Target: DUF2750 domain-containing protein from Pseudomonas (possibly one domain of it): MNQKKLSGVAALSDTERAEYFVRKVADFEELWGGFENGWLQLEDKDNKKIIPFWPEEIFVQNYINENKVNASPRRIEISHFLEKWIPGMTKDDVKVLIFPIKESQGVLVTPNELADQLKEELEQYE
Starting design, a 66-residue minibinder: MLEEARRRINERLEELKRELEERGIEFLGVIRSIDEEPDGVEVRVRVRVRVGGEIHVIELEERVRR

Modelled complex:
Amino acid sequence: MNQKKLSGVAALSDTERAEYFVRKVADFEELWGGFENGWLQLEDKDNKKIIPFWPEEIFVQNYINENKVNASPRRIEISHFLEKWIPGMTKDDVKVLIFPIKESQGVLVTPNELADQLKEELEQYE
Amino acid sequence: MLEEARRRINERLEELKRELEERGIEFLGVIRSIDEEPDGVEVRVRVRVRVGGEIHVIELEERVRR
Repeated sequence: MNQKKLSGVAALSDTERAEYFVRKVADFEELWGGFENGWLQLEDKDNKKIIPFWPEEIFVQNYINENKVNASPRRIEISHFLEKWIPGMTKDDVKVLIFPIKESQGVLVTPNELADQLKEELEQYE
Repeated sequence: MLEEARRRINERLEELKRELEERGIEFLGVIRSIDEEPDGVEVRVRVRVRVGGEIHVIELEERVRR
């Protein structure tokens, strides 16, 4: 069962996974990262920080397993994300990587770009 | 021991970045990890690159045993 779900997202383009991410995060009001003594992050070639996020626990767990990282999935409430994470990442010039998988890099955006997409999606629940 | 392992792996990573740039290979990102165990320490770097439209991982590792 989980293997079919993982295979399904591998068939999506980066853009399609980003759209899936925004819908699921707004709908369930949560997103996921990896955590052990700090949040899972990547660096670009210039040592600038990039933080990846996933819409569901299984996807972050799979990424952790594939990259052999000492971390565990950790849930973030969407309101906490928008109120604390977005301003903090903006201040620190940190980029967001939406839904990377083994087969494809994901979508790299600024924190405010992601926040705008999430807020727009959340408006349909008013 | 841990500081020396970190320094060695960072040197190797910088050499790899230069080689990738010289070859025109796209650098997608790097993940660092350190596993501290009672019997030693392992410092790893996993570099994601794109070659021929596919993603590949290059791993660098330094081990220190107690």
Every structure here, and the direction of every binding change, comes from computation; no measurement has confirmed any of it.

Problem: R48 sits on the binder's second strand. Before I put R48H on the order sheet, tell me: does it hurt predicted binding to the target?

Solution: Yes, predicted binding suffers, and by a wide margin. In the starting design, the R48 side chain hydrogen-bonds to the backbone of the target's I101 and also to the target's Q105. With H48, the model no longer gives a pose we can trust, so there are no new contacts to read. Histidine is shorter than arginine and usually uncharged, so it probably cannot stand in for those bonds here. The starting design remains the incumbent.

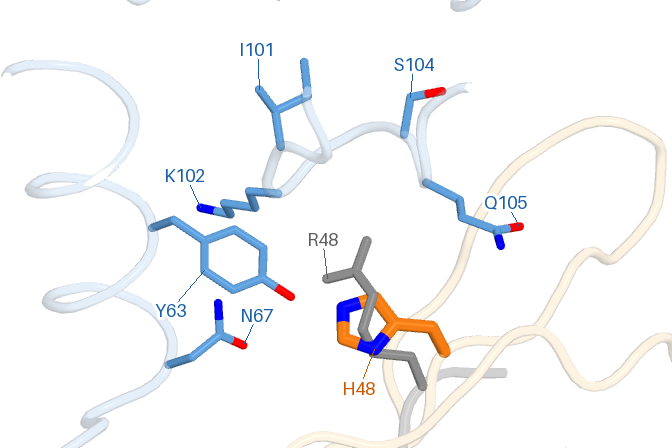
The R48H mutation in close-up, old side chain gray, new one orange and target residues blue, including N67, I101 and Q105. Throughout, dashed lines are the polar contacts of just the one model drawn; a bond that most other predictions lack is treated as absent in the text.

Problem: F27 is on the binder's first strand. Is F27Y tolerated without loss of predicted affinity?

Solution: No, predicted affinity is lost, and the drop is large. F27 rests against the target's D44 and K45, a flat aromatic ring lying over two charged residues. Tyrosine keeps the ring and adds only a hydroxyl, yet the interface can no longer be placed with confidence. The contacts don't explain why so small a change should cost so much. The incumbent keeps F27.

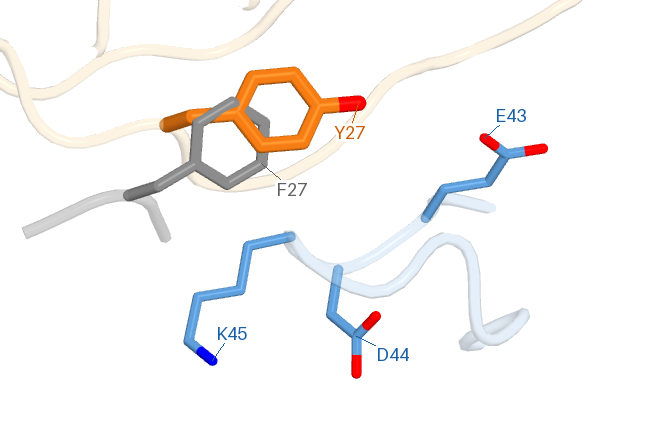
Close-up of F27Y beside the target's E43, D44 and K45.

Problem: Now take two mutations on that same first strand, F27E and G29R. Rate the pair as positive, negative, or null for predicted affinity.

Solution: Negative, most likely, and strongly so. F27 again gives up its place against the target's D44 and K45, while G29 starts with only a slight contact to the target's E43. The double mutant yields no dependable interface. Glutamate swaps an aromatic surface for a negative charge close to the target's D44, which may be part of the trouble. Because G29R came along too, the blame can't be divided. Neither mutation is kept.

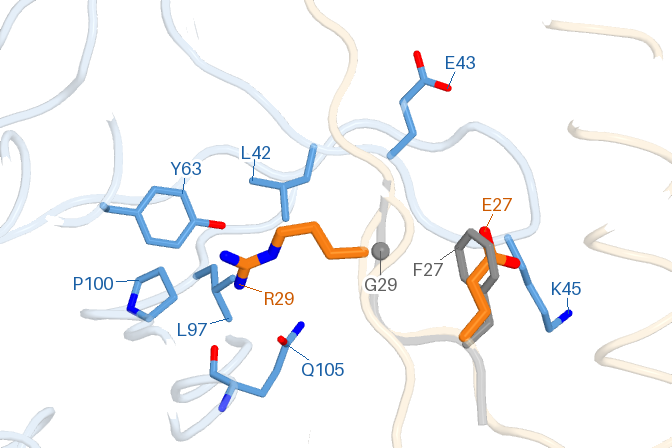
F27E and G29R laid onto the earlier design's pose, with target residues including E43, K45 and Q105.

Problem: E14 is on the binder's first helix and L28 on its first strand. Before I put E14N and L28S on the order sheet, tell me: do they hurt predicted binding to the target?

Solution: Yes, the model expects binding to suffer badly. E14 makes only a glancing contact with the target's N47. L28 does more: its backbone hydrogen-bonds to the target's Q105, and its side chain lies against the same residue. With both mutations in place, the predicted complex loses its definition. Serine is smaller and more polar than leucine, so lost contact at position 28 is a plausible cause, though E14N is not cleared. The incumbent is still the starting design.

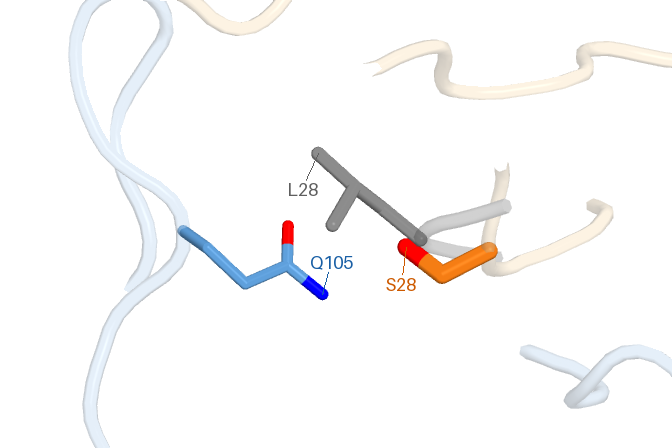
L28S laid onto the earlier design's pose, with the target's Q105.

Problem: V30 is on the binder's first strand and H56 on its third. Is the pair V30A and H56R tolerated without loss of predicted affinity?

Solution: Yes, and predicted affinity even improves. V30 pairs backbone to backbone with the target's E43 and also rests its side chain there. A30 keeps the backbone pairing but loses the side-chain contact. Position 56 has no steady contact with the target before or after. So the contacts show what survives, not where the gain comes from, and the two mutations can't be separated. Both carry forward: the incumbent now has A30 and R56.

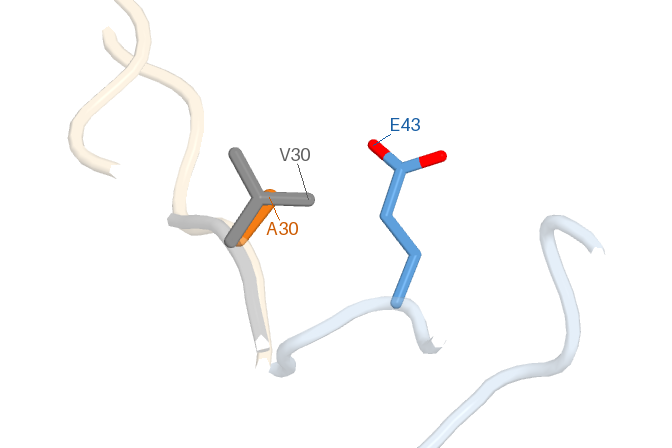
Close-up of V30A at the target's E43.

Problem: V43 is on the binder's second strand and I55 on its third. Rate V43A with I55L as positive, negative, or null for predicted affinity.

Solution: Positive, most likely. V43 never touches the target steadily, and neither does A43. I55 lies against the target's S104 and Q105, whereas L55 keeps only the S104 contact. On paper that is a smaller interface, so the contacts don't account for the gain, and we can't say which mutation brings it. What we can say is that leucine, another greasy side chain of the same size, is acceptable at position 55 in this pairing. A43 and L55 join the incumbent.

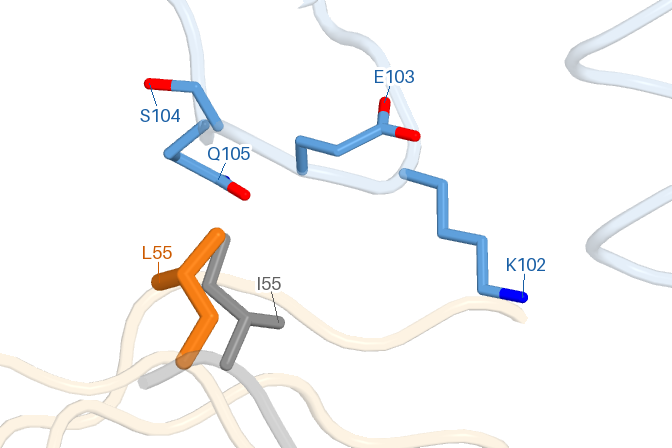
Close-up of I55L near the target's K102, E103, S104 and Q105.

Problem: Stay with the second and third strands. Before I put R46K and L55G on the order sheet, tell me: do they hurt predicted binding to the target?

Solution: Yes, and severely by the model's estimate. In the incumbent, R46 lies along the target's N67, even though its positive charge sits near the target's K68. L55 covers the target's S104. After the double mutation, no placement of the binder is convincing. Glycine has no side chain to cover S104, which may well matter. Lysine keeps the charge but not arginine's broad, flat end, and its share of the damage stays unknown. Both mutations are dropped.

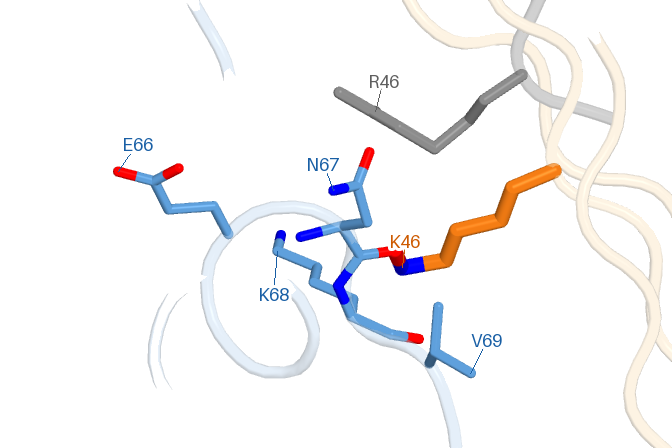
Close-up of R46K with the target's E66, N67, K68 and V69.

Problem: Return to the first strand, where the incumbent has F27 and A30. Is F27W with A30K tolerated without loss of predicted affinity?

Solution: No, predicted affinity is lost, again by a lot. F27 was resting on the target's D44 and K45, and A30 was pairing through its backbone with the target's E43. The modelled interface does not hold together once both change. A lysine near E43 sounds attractive on charge alone, so the contacts give no simple reason. Tryptophan is bulkier than phenylalanine and may not fit the same space, but that is a guess about one half of a pair. The incumbent is unchanged.

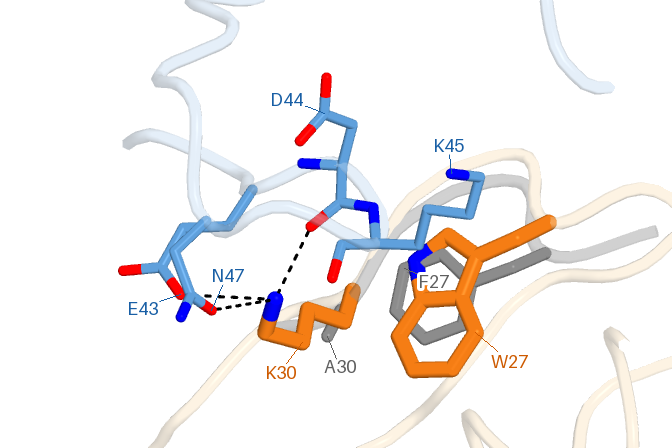
Close-up of F27W and A30K near the target's E43, D44, K45 and N47.

Problem: In the present incumbent, R48 on the second strand is still arginine. Rate R48G as positive, negative, or null for predicted affinity.

Solution: Negative, most likely, and the predicted loss is large. R48 now hydrogen-bonds to the backbone of the target's I101 and K102, and to Q105 as well. Glycine has no side chain with which to make any of those bonds, and the model finds no reliable pose without them. This mutation was made alone, so the predicted loss belongs to position 48. R48 stays.

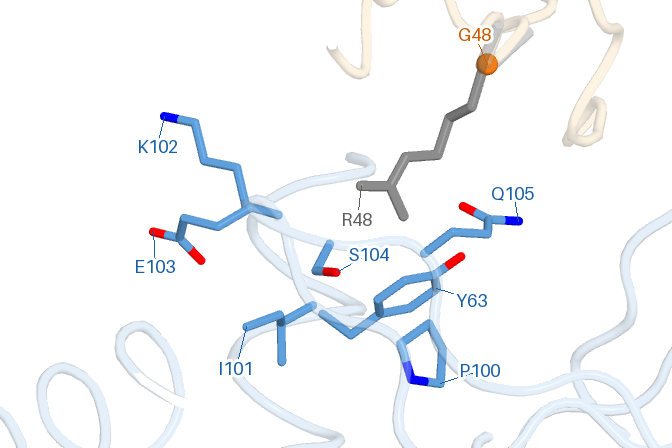
R48G laid onto the earlier design's pose, with target residues including I101, K102 and Q105.

Problem: Put histidine at the same position, this time on an incumbent that carries A30, A43, L55 and R56. Before I put R48H on the order sheet, tell me: does it hurt predicted binding to the target?

Solution: No, it is actually predicted to help. R48 gives up its bonds to the backbone of the target's I101 and K102, but H48 hydrogen-bonds to the target's N67 and Q105. Elsewhere, the binder's L55 gains contact with the target's E103, while L28 loses its backbone hydrogen bond to Q105. A polar ring that can still hydrogen-bond probably serves here where glycine could not. The same mutation fared far worse on the starting design, so its value depends on its surroundings, and we can't tell which earlier change matters. H48 joins the incumbent.

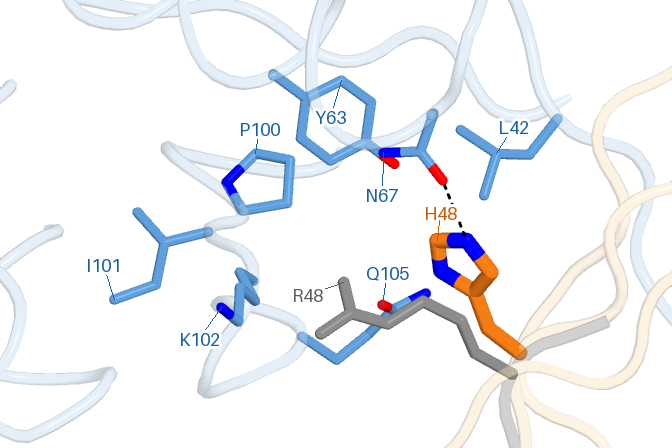
Close-up of R48H in the updated design, with target residues including N67, I101, K102 and Q105.

Problem: G29 is on the first strand and E59 on the third. Is G29E with E59D tolerated without loss of predicted affinity?

Solution: Yes, and predicted affinity improves. G29 has only light contact with the target's L42, E43 and Q105. E29 lies against L42 and hydrogen-bonds to Q105. E59 had a faint contact with the target's K68, and D59 has no steady one. The likelier source of the gain is E29, whose longer, polar side chain reaches partners that glycine could not, but the pair was never split. Both mutations carry forward.

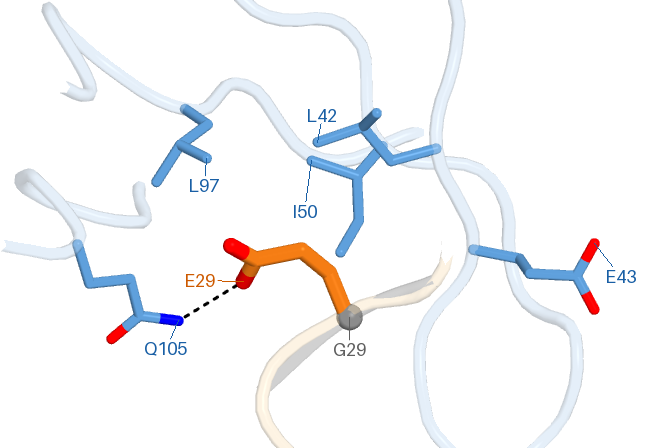
Close-up of G29E with the target's L42, E43, I50, L97 and Q105.

Problem: Two leucines now, L28 on the first strand and L55 on the third. Rate L28Y with L55E as positive, negative, or null for predicted affinity.

Solution: Negative, most likely, by a wide margin. L28 rests against the target's Q105, and L55 against the target's E103 and S104. With both replaced, the model can't settle on a credible interface. Placing a glutamate beside the target's E103 sets like charges together, a reasonable suspect. Tyrosine at 28 is untested by itself. The incumbent keeps both leucines.

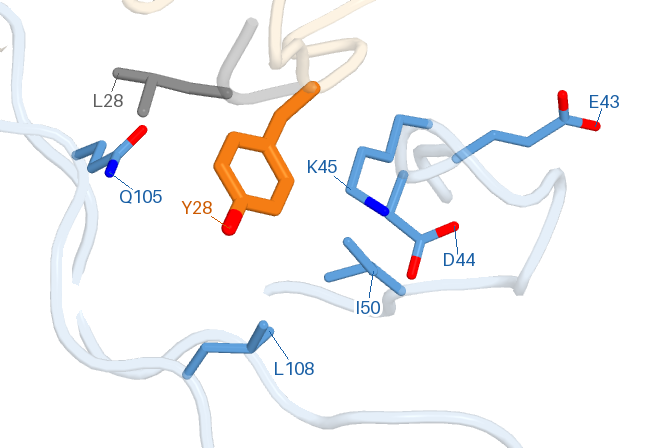
Close-up of L28Y with target residues including D44, K45 and Q105.

Problem: R46 and R50 are both on the second strand. Before I put R46M and R50K on the order sheet, tell me: do they hurt predicted binding to the target?

Solution: Yes, predicted binding falls sharply. R46 hydrogen-bonds to the backbone of the target's E66 and lies along N67, despite the like charge of K68 nearby. R50 hydrogen-bonds to the target's Q105. The double mutant has no trustworthy pose. Methionine removes a charge next to K68, but it can't replace arginine's hydrogen bond, and that may be the greater cost. R50K could share the blame. Both arginines stay.

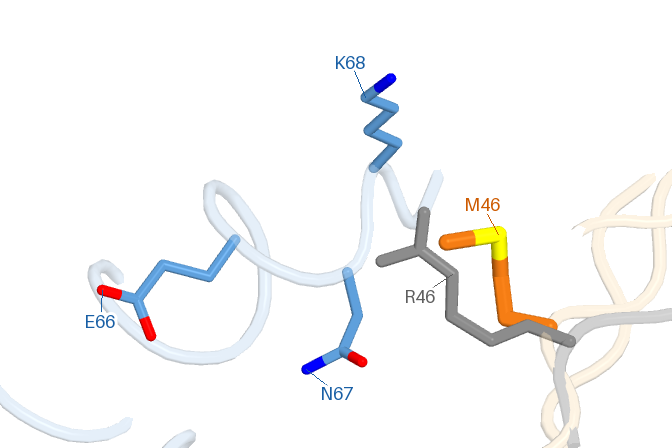
Close-up of R46M with the target's E66, N67 and K68.

Problem: R32 is on the first strand, L55 on the third. Is R32D with L55N tolerated without loss of predicted affinity?

Solution: No, predicted affinity is lost, and heavily. R32 forms a salt bridge with the target's E43 and lies against it, while L55 covers the target's E103 and S104. Neither arrangement can be recovered from the mutant's uncertain model. Aspartate turns an attraction to E43 into a repulsion, the plainest suspect, though L55N also trades a greasy side chain for a polar one. The incumbent holds.

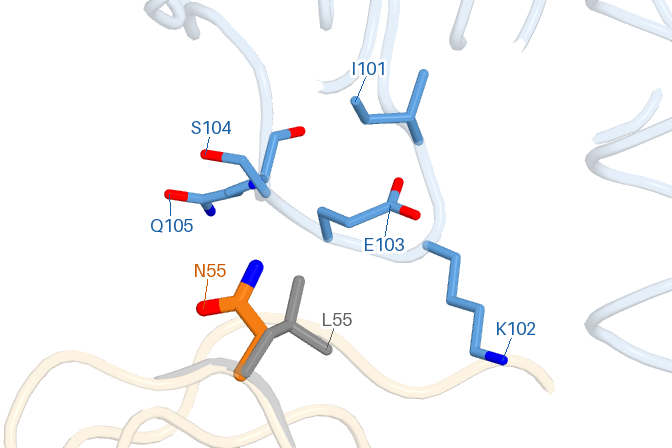
L55N laid onto the earlier design's pose, with the target's I101, K102, E103, S104 and Q105.

Problem: A30 is on the first strand. Rate A30P as positive, negative, or null for predicted affinity.

Solution: Negative, most likely, with a large predicted loss. A30 pairs backbone to backbone with the target's E43, and with P30 the model loses its grip on the interface. Proline is a poor fit for regular strand pairing, which probably explains it. Here the mutation stands alone, so the loss can be assigned to it. A30 stays.

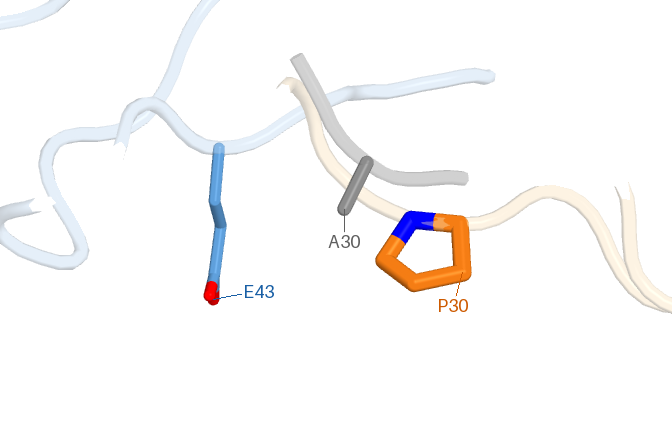
Close-up of A30P at the target's E43.

Problem: Same strand, two positions. Before I put A30V and R32Y on the order sheet, tell me: do they hurt predicted binding to the target?

Solution: Yes, binding is predicted to weaken, though this time the pose remains readable. V30 keeps the backbone pairing with the target's E43 and adds side-chain contact. Y32 still lies against E43 but loses the salt bridge. The lost charge pairing is a likely cause, yet valine's return at 30 can't be ruled out. Neither mutation is adopted.

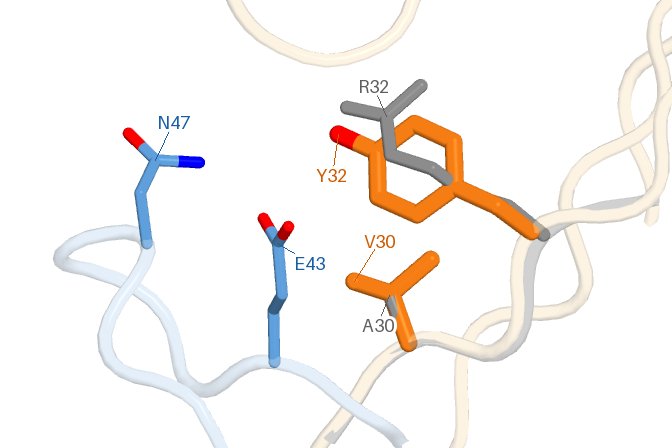
Close-up of A30V and R32Y with the target's E43 and N47.

The overall best is therefore the design reached with G29E and E59D. It differs from the start by G29E, V30A, V43A, R48H, I55L, H56R and E59D, and is predicted to bind far better.
Final design: MLEEARRRINERLEELKRELEERGIEFLEAIRSIDEEPDGVEARVRVHVRVGGELRVIDLEERVRR

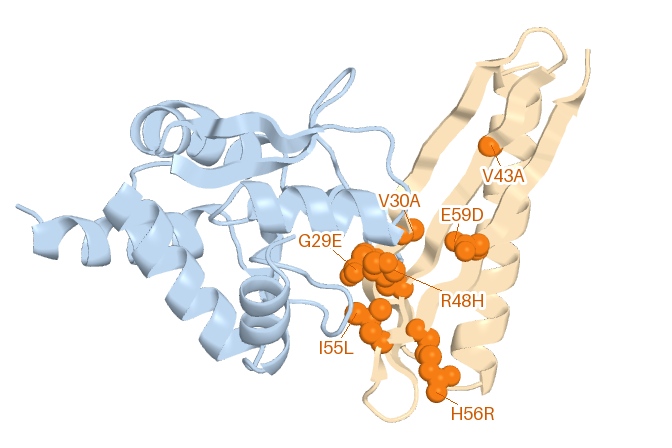
The whole final complex, target pale blue and binder pale orange, with the side chains that differ from the start as orange spheres.

So what does this target want from a binder? On the first strand, the predictions favor phenylalanine at 27, over the target's D44 and K45; tyrosine alone fails there, and tryptophan and glutamate fail in pairs. They favor leucine at 28, against Q105. At 29, glutamate looks useful for reaching L42 and Q105. Position 30 needs a residue that preserves the backbone pairing with E43: alanine does well, proline does not. At 32, a positive charge facing E43 is favored, and aspartate is best avoided.

On the second strand, keep arginine at 46, by E66 and N67, and at 50, by Q105, remembering that their replacements were only tried in pairs. Position 48 wants a side chain that can hydrogen-bond: arginine or, in the right background, histidine, but not glycine. On the third strand, position 55 favors a greasy side chain near E103 and S104; glycine, glutamate and asparagine all came with losses, each alongside another mutation.

Two contacts were never tested: K17, on the first helix, which bonds with the target's K45 and N47, and I31, which sits against L42, Y63 and N67. Keeping them is the cautious choice. And since R48H changed from loss to gain as the design around it changed, the predictions favor retesting a mutation when its background moves.